Client: What is the target?

Consultant: It is subunit 1 of an archaeal molybdopterin converting factor, a small sulfur carrier in molybdenum cofactor synthesis. The site is an exposed face of strands and loops, mixing hydrophobic and charged side chains.

Client: Here is the target sequence: MLLKVKYFARFRELAGKGEEDFEVGDGINVLDLKKMILNDHPLLLSYESSMIVARNDNFARDEEYLRAGDEIDFFPPVSGG

And my starting antibody Fv: VH: QVQLVQSGAEVKKPGSSVKVSCKASGGTDRSYLLSWVRQAPGQGLEWMGWILTYQGTTNYAQKFQGRVIITADESSNTAYMELNSLKSEDTAVYYCAKLKPVRSPDGDYIFALIFDIWGQGTMVTVSS VL: DIVLTQTPLSLPVSLGDQASISCRSSQSLLDSDGNTVLHWYLQKPGQSPKLLIYKVSNRDSGVPDRFSGSGSGTDFTLKISRVEAEDLGVYFCSQSEYFEGTTFGAGTKLELK

The predicted pose of the binder on its target:
Amino acid sequence: MLLKVKYFARFRELAGKGEEDFEVGDGINVLDLKKMILNDHPLLLSYESSMIVARNDNFARDEEYLRAGDEIDFFPPVSGG
Amino acid sequence: QVQLVQSGAEVKKPGSSVKVSCKASGGTDRSYLLSWVRQAPGQGLEWMGWILTYQGTTNYAQKFQGRVIITADESSNTAYMELNSLKSEDTAVYYCAKLKPVRSPDGDYIFALIFDIWGQGTMVTVSS
Amino acid sequence: DIVLTQTPLSLPVSLGDQASISCRSSQSLLDSDGNTVLHWYLQKPGQSPKLLIYKVSNRDSGVPDRFSGSGSGTDFTLKISRVEAEDLGVYFCSQSEYFEGTTFGAGTKLELK
């Protein structure tokens, strides 16, 4: 399934891009995607437990399963500091 | 959709604490970004802090850092705001409000947070 | 810290008038992702605030087209082309950059002459 992933605020700098497409297998959840993202963007690693995730227009918890065409947005909890 | 119902009005003495509750009901969201905003009589709105309920992550306005504690009980879908060391200046209506992410209507990746649902408000009066 | 300054603080009108409310920010509201994060809320007497306009000029669902928002950088305006009785109340501008917190202007009370 195809997902759109976006990085906001400081995460744009740390990922080196604002967005990218992700092709993934079925049956993955937000936690699985986080691990893939951290593998591709190791500068985000310290934010794994504190990053804020939106799935489409709602905040998402780690257990939520992803669906084709989802947009997954990644935010730092606070950009100052 | 989602409704936010707050606890009833309270009268407190200076130096005491107040704990206001905000119960979310209805709707399908499992995670809420909830803010507490207060309004003193005849005055404007003042943001106090927010909580992401399933994570327990908080951010407090600098003015309230050290005096405010925002918590959430996921099992009851209830958030709490505790304000300590009350002064007469803390007399206000206290609102909980849900923050929602939005985009521009044209589908641009522009992302903003707005307060889409507000509780009814809780009057807290601090007087000797 | 960002300061939002609203003018006027009180705006007396007759029904049918055009009304204009200003919000000025102490610094640019253009965030690092290119968004201008300025919003408008209306608080009617005895009610909680309600969203009116988000991101400068986008009307929330159900908001009549007589409301329009404009501006950029530090200067923003809310206009009402023909004031109706249901429009009376206090208008607040606000800003928030994602999860950094929220600032409100002091409010503009729209009231009958």
């Amino acid at each position: 399934m195809l997902l759109k992933v976006k990085y906001f605020a400081r995460f744009r700098e740390l990922a080196g891009k604002g967005e990218e497409d992700f092709e993934v297998g079925d049956g993955i959840n937000v936690l699985d995607l986080k691990k893939m993202i951290l593998n591709d963007h190791p500068l985000l690693l310290s934010y794994e437990s504190s990053m804020i995730v939106a799935r489409n227009d709602n905040f998402a918890r780690d257990e939520e399963y992803l669906r084709a065409g989802d947009e997954i947005d990644f935010f730092p909890p606070v950009s100052g500091g | 959709q989602v409704q936010l119902v707050q606890s009833g009005a309270e009268v407190k003495k200076p130096g005491s604490s107040v704990k206001v509750s905000c119960k979310a009901s209805g709707g399908t969201d499992r995670s809420y970004l909830l803010s507490w905003v207060r309004q003193a009589p005849g005055q404007g709105l003042e943001w106090m802090g927010w909580i992401l309920t399933y994570q327990g992550t908080t951010n407090y306005a600098q003015k309230f850092q050290g005096r405010v504690i925002i918590t959430a009980d996921e099992s009851s879908n209830t958030a709490y705001m505790e304000l300590n060391s009350l002064k007469s200046e803390d007399t206000a209506v206290y609102y909980c409000a849900k923050l929602k992410p939005v985009r521009s209507p044209d589908g641009d990746y522009i992302f903003a947070l707005i307060f889409d649902i507000w509780g009814q408000g809780t009057m807290v009066t601090v007087s000797s | 810290d960002i300061v939002l300054t609203q003018t006027p603080l009180s705006l007396p009108v007759s029904l049918g008038d055009q009304a204009s409310i200003s919000c000025r920010s102490s610094q640019s509201l253009l965030d690092s992702d290119g968004n201008t994060v300025l919003h408008w809320y209306l608080q009617k007497p005895g009610q909680s605030p309600k969203l009116l306009i988000y991101k400068v000029s986008n009307r929330d669902s159900g908001v009549p087209d007589r409301f329009s928002g404009s501006g950029s950088g530090t200067d923003f305006t809310l206009k009402i082309s023909r004031v109706e009785a249901e429009d009376l109340g206090v208008y607040f501008c606000s800003q928030s950059e994602y999860f950094e917190g929220t600032t409100f202007g002091a409010g503009t009370k729209l009231e009958l002459k």

Consultant: Numbering is sequential along each chain. Antibody residues are marked heavy or light; the rest are the target's. Each step modifies the template, the best design so far. All structures and binding effects are predictions, presumably reasonable but unmeasured.

Client: What happens with heavy Y109F and light Y98V?

Consultant: Heavy Y109 lies against K6 and E19, and light Y98 against F8 and F75. The modelled interaction gets much weaker, with no reliable placement of the antibody. Losing either the heavy hydroxyl or the light ring could be responsible.

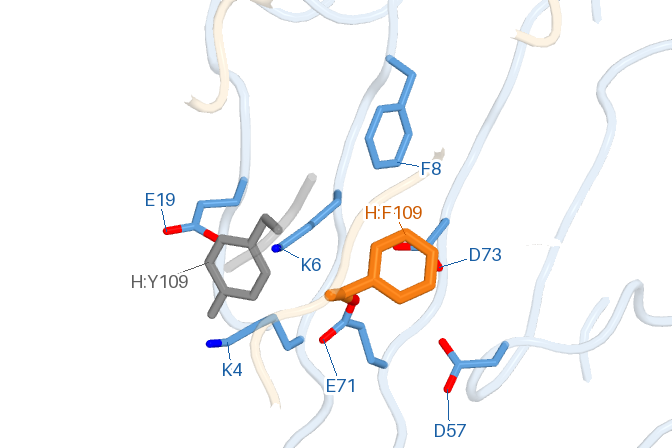
Heavy Y109F near K6, F8 and E19, with the old side chain gray, the new one orange and target residues blue. In every panel, a dashed line is a polar contact in that particular model; some don't hold up in repeat predictions, and the text doesn't count them.

Client: And heavy S31N with heavy L33D?

Consultant: Both CDR-H1 residues touch F59. This pair leaves the modelled interaction far weaker and the pose uncertain. A carboxylate beside a phenyl ring is the likelier problem, since burying charge is costly.

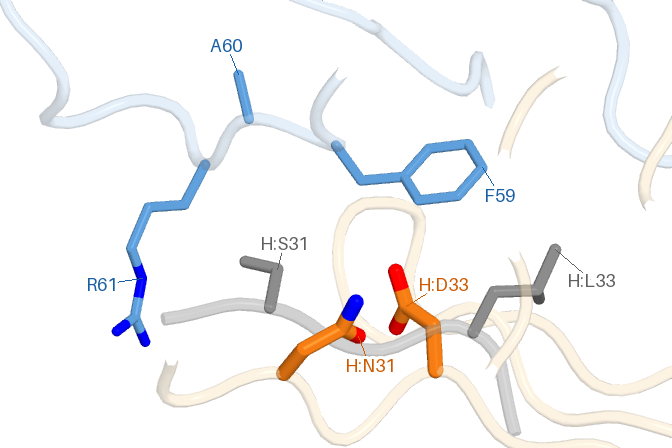
Heavy S31N and L33D, laid onto the template's pose, near F59, A60 and R61.

Client: What about heavy L33W and heavy F111K?

Consultant: The leucine meets F59, while heavy F111 in CDR-H3 rests on F8 and F75. Again the modelled interaction weakens greatly, without a dependable pose. Tryptophan may crowd the site, or lysine may suit the aromatic patch poorly.

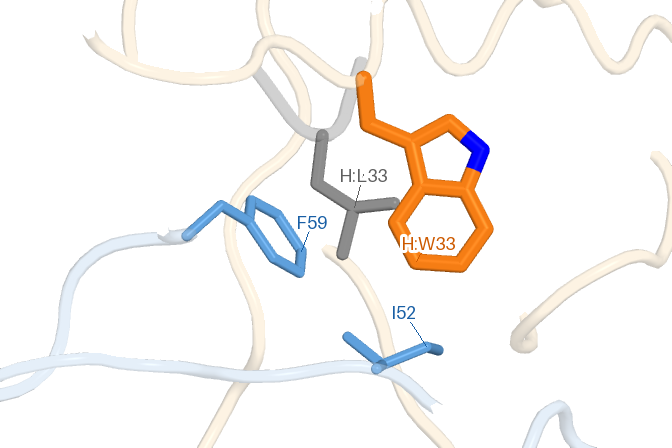
Heavy L33W beside I52 and F59.

Client: How do light D33S and light Y98R fare?

Consultant: Light D33 forms a salt bridge with R12, and light Y98 contacts F8 and F75. The result is a much weaker modelled interaction and no settled arrangement. Removing an acid and adding a base near R12 plausibly spoils the charge match.

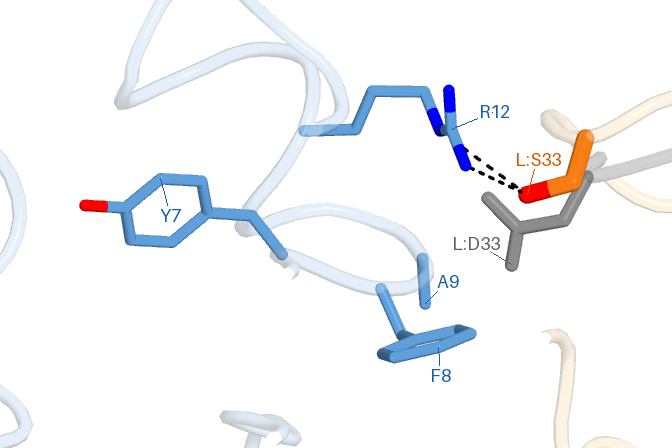
Light D33S near F8, A9 and R12.

Client: Suppose we swap rings, with light Y98F and light F99Y?

Consultant: In CDR-L3, light Y98 meets F8 and F75, and light F99 covers I52, F59 and F75. The modelled interaction stays about level, so the template stands. The pose shifts: light F98 takes over I52, F59 and F75, while light Y99 reaches A9, V78 and S79 and hydrogen-bonds to the P76 backbone. Keeping a ring on that hydrophobic patch may explain the tolerance.

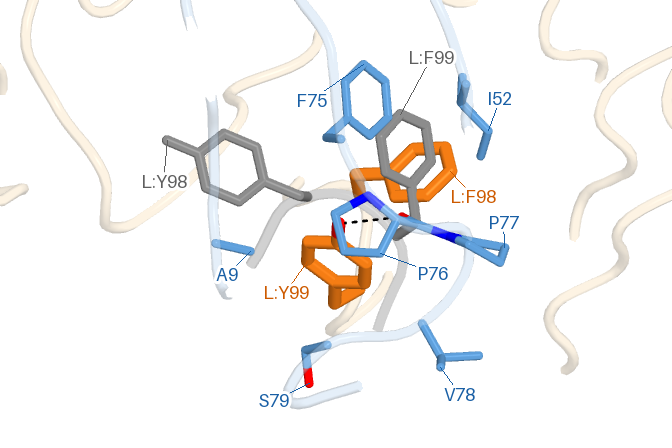
Light Y98F and F99Y among I52, F75, P76 and V78.

Client: What of heavy S31N with heavy F111W?

Consultant: The serine touches F59, and the phenylalanine F8 and F75. The modelled interaction gets stronger, making this the template. Heavy N31 hydrogen-bonds to R61 and the F59 backbone. Heavy W111 spans A54, D57, F59 and F75 and hydrogen-bonds to D73. Either could supply the gain, and asparagine's acceptance here points to heavy L33D as the earlier trouble.

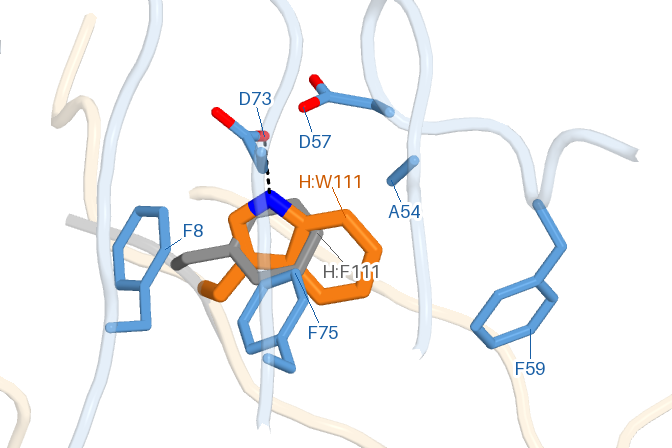
Heavy F111W amid A54, D57, F59, D73 and F75.

Client: Next, heavy R30Y and heavy Q55T?

Consultant: Heavy R30 only grazes R61, and heavy Q55 hydrogen-bonds to the M51 backbone. Here the modelled interaction becomes far weaker. The tyrosine still only grazes R61, and the threonine makes no lasting contact. The pose moves, breaking the heavy N31 bond to R61 and the heavy R103 salt bridge to D57, and bringing heavy D29 near the similarly charged E64. That wider disruption probably accounts for the loss.

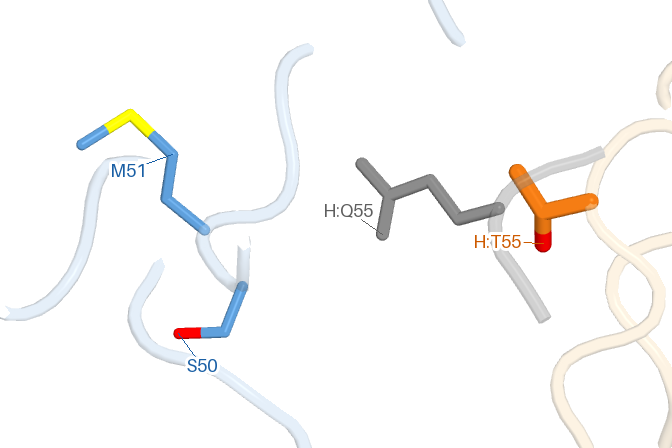
Heavy Q55T beside S50 and M51.

Client: Then heavy L33F and heavy Y54H?

Consultant: Heavy L33 meets F59, and heavy Y54 in CDR-H2 lies along F59, A60 and R61. A sharp weakening of the modelled interaction follows, leaving the pose unresolved. Phenylalanine may be too bulky, or histidine too small and polar to replace tyrosine.

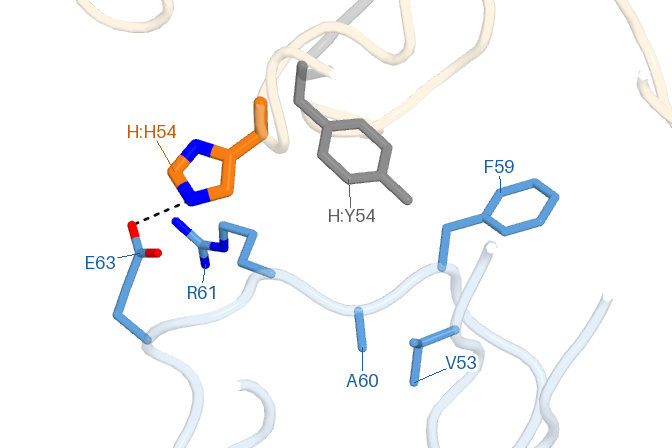
Heavy Y54H near F59, A60 and R61.

Client: What do heavy R103A and light F99G do?

Consultant: Heavy R103 forms salt bridges with D57 and E71, and light F99 covers I52, F59 and F75. The modelled interaction gets much weaker, and no convincing complex emerges. Charge pairing and hydrophobic cover go together, so their costs cannot be separated.

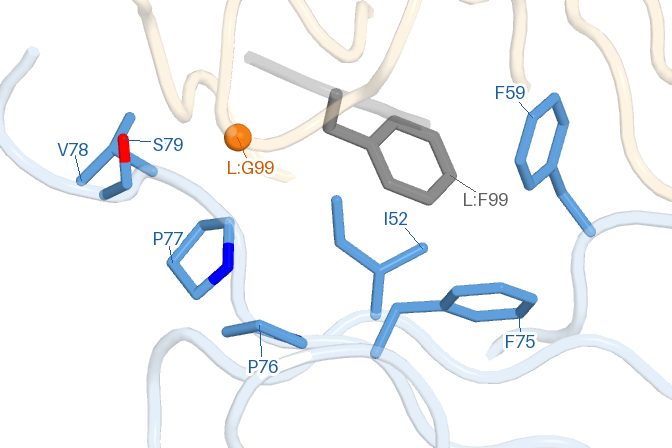
Light F99G, laid onto the template's pose, near I52, F59 and F75.

Client: How about heavy Y54I and heavy W111F?

Consultant: The tyrosine lines F59 to R61, while the tryptophan spans A54, D57, F59 and F75 and bonds to D73. The modelled interaction turns far weaker, with no trustworthy pose. The starting design accommodates heavy F111, so suspicion falls on isoleucine replacing a flat ring.

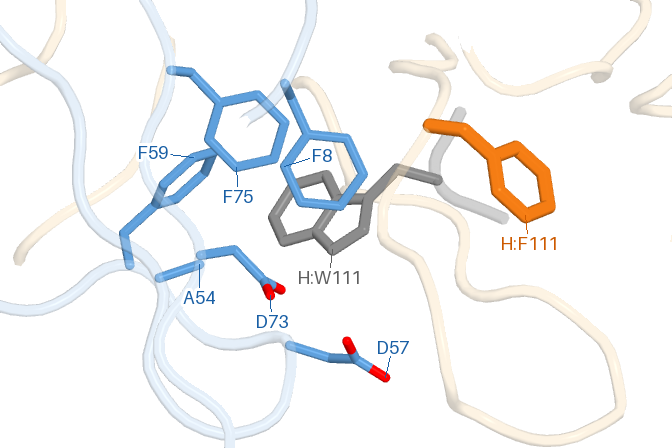
Heavy W111F, laid onto the template's pose, near F59, D73 and F75.

Client: And light S32M with light E100G?

Consultant: The light S32 backbone hydrogen-bonds to R12, and light E100 hydrogen-bonds to S79. Little changes in the modelled interaction, and the template stays. Methionine touches A9 and E13, glycine only brushes S79, and heavy W111 loses its F59 and D73 contacts. The lost bonds may be dispensable, or offset by the methionine's packing.

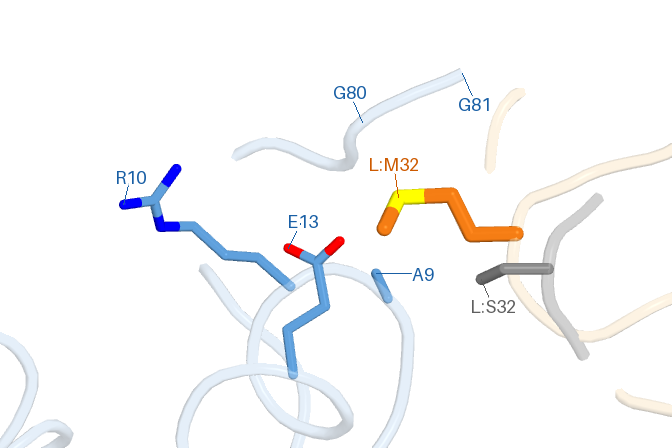
Light S32M near A9, R10 and E13.

Client: What follows from heavy Y54R and light Y98V?

Consultant: Heavy Y54 rests on F59 to R61, and light Y98 on F8, A9 and F75. The modelled interaction is much weaker, its geometry undetermined. Arginine could repel R61, and valine offers less surface than a ring. Both designs with light Y98V fare badly, but it never appears alone.

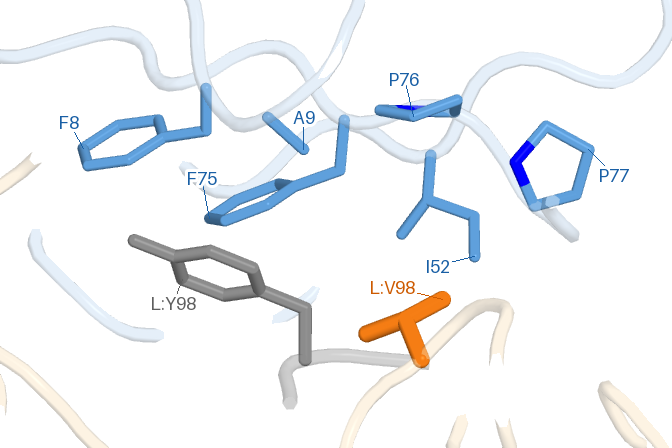
Light Y98V, laid onto the template's pose, near F8, A9 and F75.

Client: What about heavy P101K and light F99I?

Consultant: Both old residues touch F59, and light F99 also meets I52 and F75. Together the changes greatly weaken the modelled interaction, leaving no firm pose. Lysine may bury a charge against F59, or isoleucine may fill the ring's space poorly.

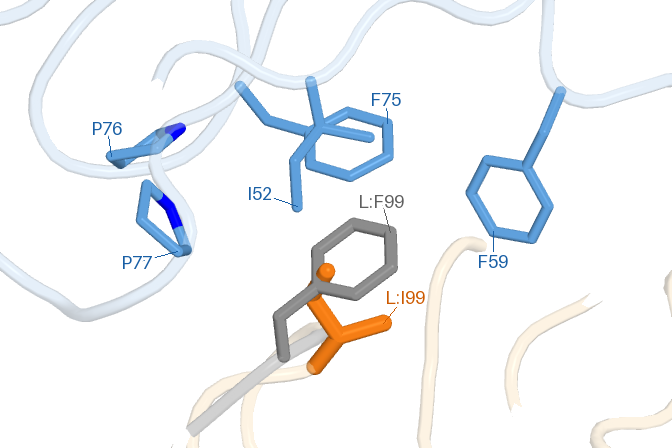
Light F99I beside I52, F59 and F75.

Client: And heavy Y54Q with heavy W111I?

Consultant: These rings contact the F59 to R61 stretch and the surface around F75, respectively. The modelled interaction comes out far weaker, without a credible placement. Losing broad aromatic surfaces on both sides of F59 is a plausible cause.

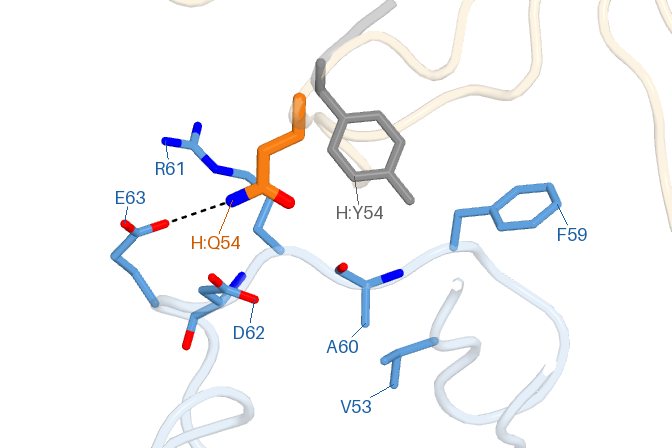
Heavy Y54Q near F59, A60 and R61.

Client: How do heavy T57Q and heavy P101I do?

Consultant: Heavy T57 scarcely reaches P77, and heavy P101 touches F59. We get a stronger modelled interaction and a new template. Glutamine hydrogen-bonds to the S50 backbone, isoleucine contacts D57 and F59, and heavy Y109 now meets R12. Longer reach or fuller packing may help. The gain comes despite heavy Q55 losing its M51 bond and heavy W111 its F59 and D73 contacts, suggesting those are not essential.

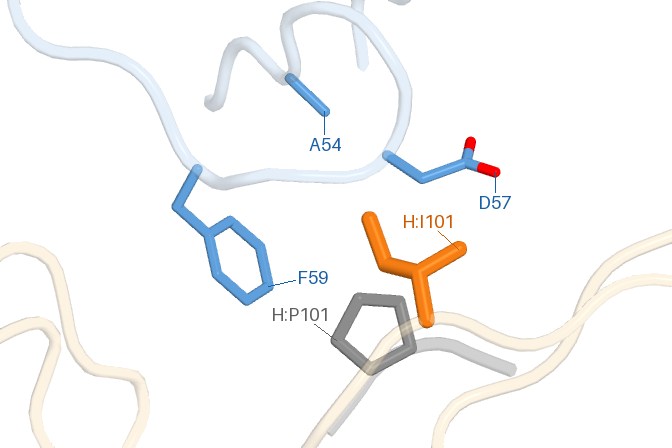
Heavy P101I beside A54, D57 and F59.

Client: What of heavy Y54F and heavy I110S?

Consultant: Heavy Y54 still lines F59 to R61, and heavy I110 has no persistent target contact. The modelled interaction strengthens, and both changes enter the template. Phenylalanine keeps the same partners, suggesting the hydroxyl is unnecessary. Serine makes no steady contact, and heavy Y109 leaves K6. These contacts do not explain the gain.

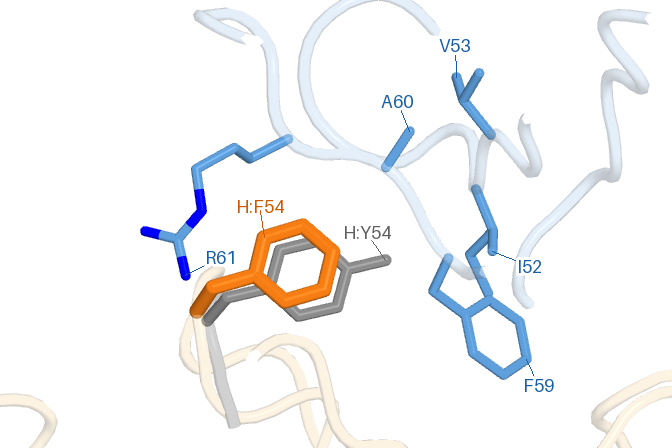
Heavy Y54F against F59, A60 and R61.

Client: And heavy D108P with heavy A112G?

Consultant: Heavy D108 hydrogen-bonds through its backbone to K6 and sits near the similarly charged E19; heavy A112 has no regular partner. The modelled interaction is essentially unchanged, so neither change is kept. Proline preserves the K6 bond and glycine stays off the target, suggesting that the backbone matters more here than the side chains.

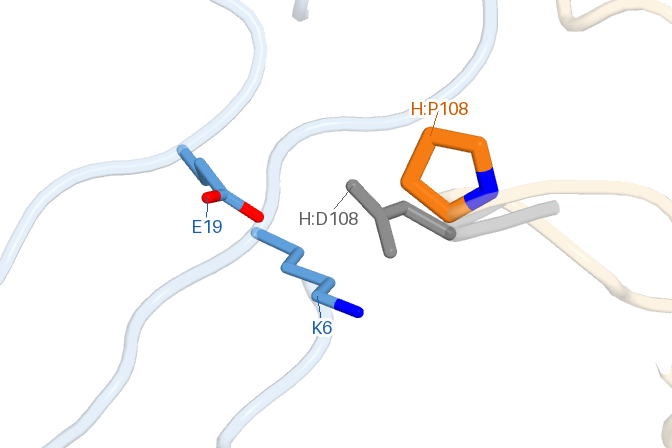
Heavy D108P near K6 and E19.

Client: Which design comes out best?

Consultant: The one with heavy S31N, Y54F, T57Q, P101I, I110S and F111W and the original light chain. Its modelled interaction is far stronger than at the start, and its interface is confidently predicted.

Its sequence is: VH: QVQLVQSGAEVKKPGSSVKVSCKASGGTDRNYLLSWVRQAPGQGLEWMGWILTFQGQTNYAQKFQGRVIITADESSNTAYMELNSLKSEDTAVYYCAKLKIVRSPDGDYSWALIFDIWGQGTMVTVSS VL: DIVLTQTPLSLPVSLGDQASISCRSSQSLLDSDGNTVLHWYLQKPGQSPKLLIYKVSNRDSGVPDRFSGSGSGTDFTLKISRVEAEDLGVYFCSQSEYFEGTTFGAGTKLELK

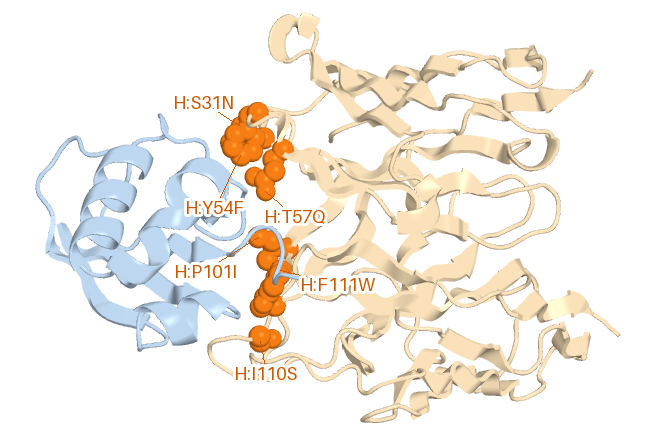
The final complex, with the target pale blue, the antibody pale orange and changed side chains as orange spheres.

Client: So what does this target want from a binder?

Consultant: The predictions favor hydrophobic cover over F8, I52, F59 and F75. That means rings at heavy 54 and 111 and light 98 and 99, with aliphatic side chains at heavy 33 and 101 and leucine at heavy 52.

Around that core they favor matched charges: heavy R103 with D57, E71 and D73, light D33 with R12, and heavy E74 with R61. Amides at heavy 31 and 57 bond to the target backbone at F59 and S50, as heavy Y109 does at G18 and E19.

Since changes come in pairs, individual preferences remain inferences. The predictions argue against putting charge on the aromatic patch, replacing those rings with smaller or nonaromatic side chains, enlarging heavy L33, and removing the salt bridges.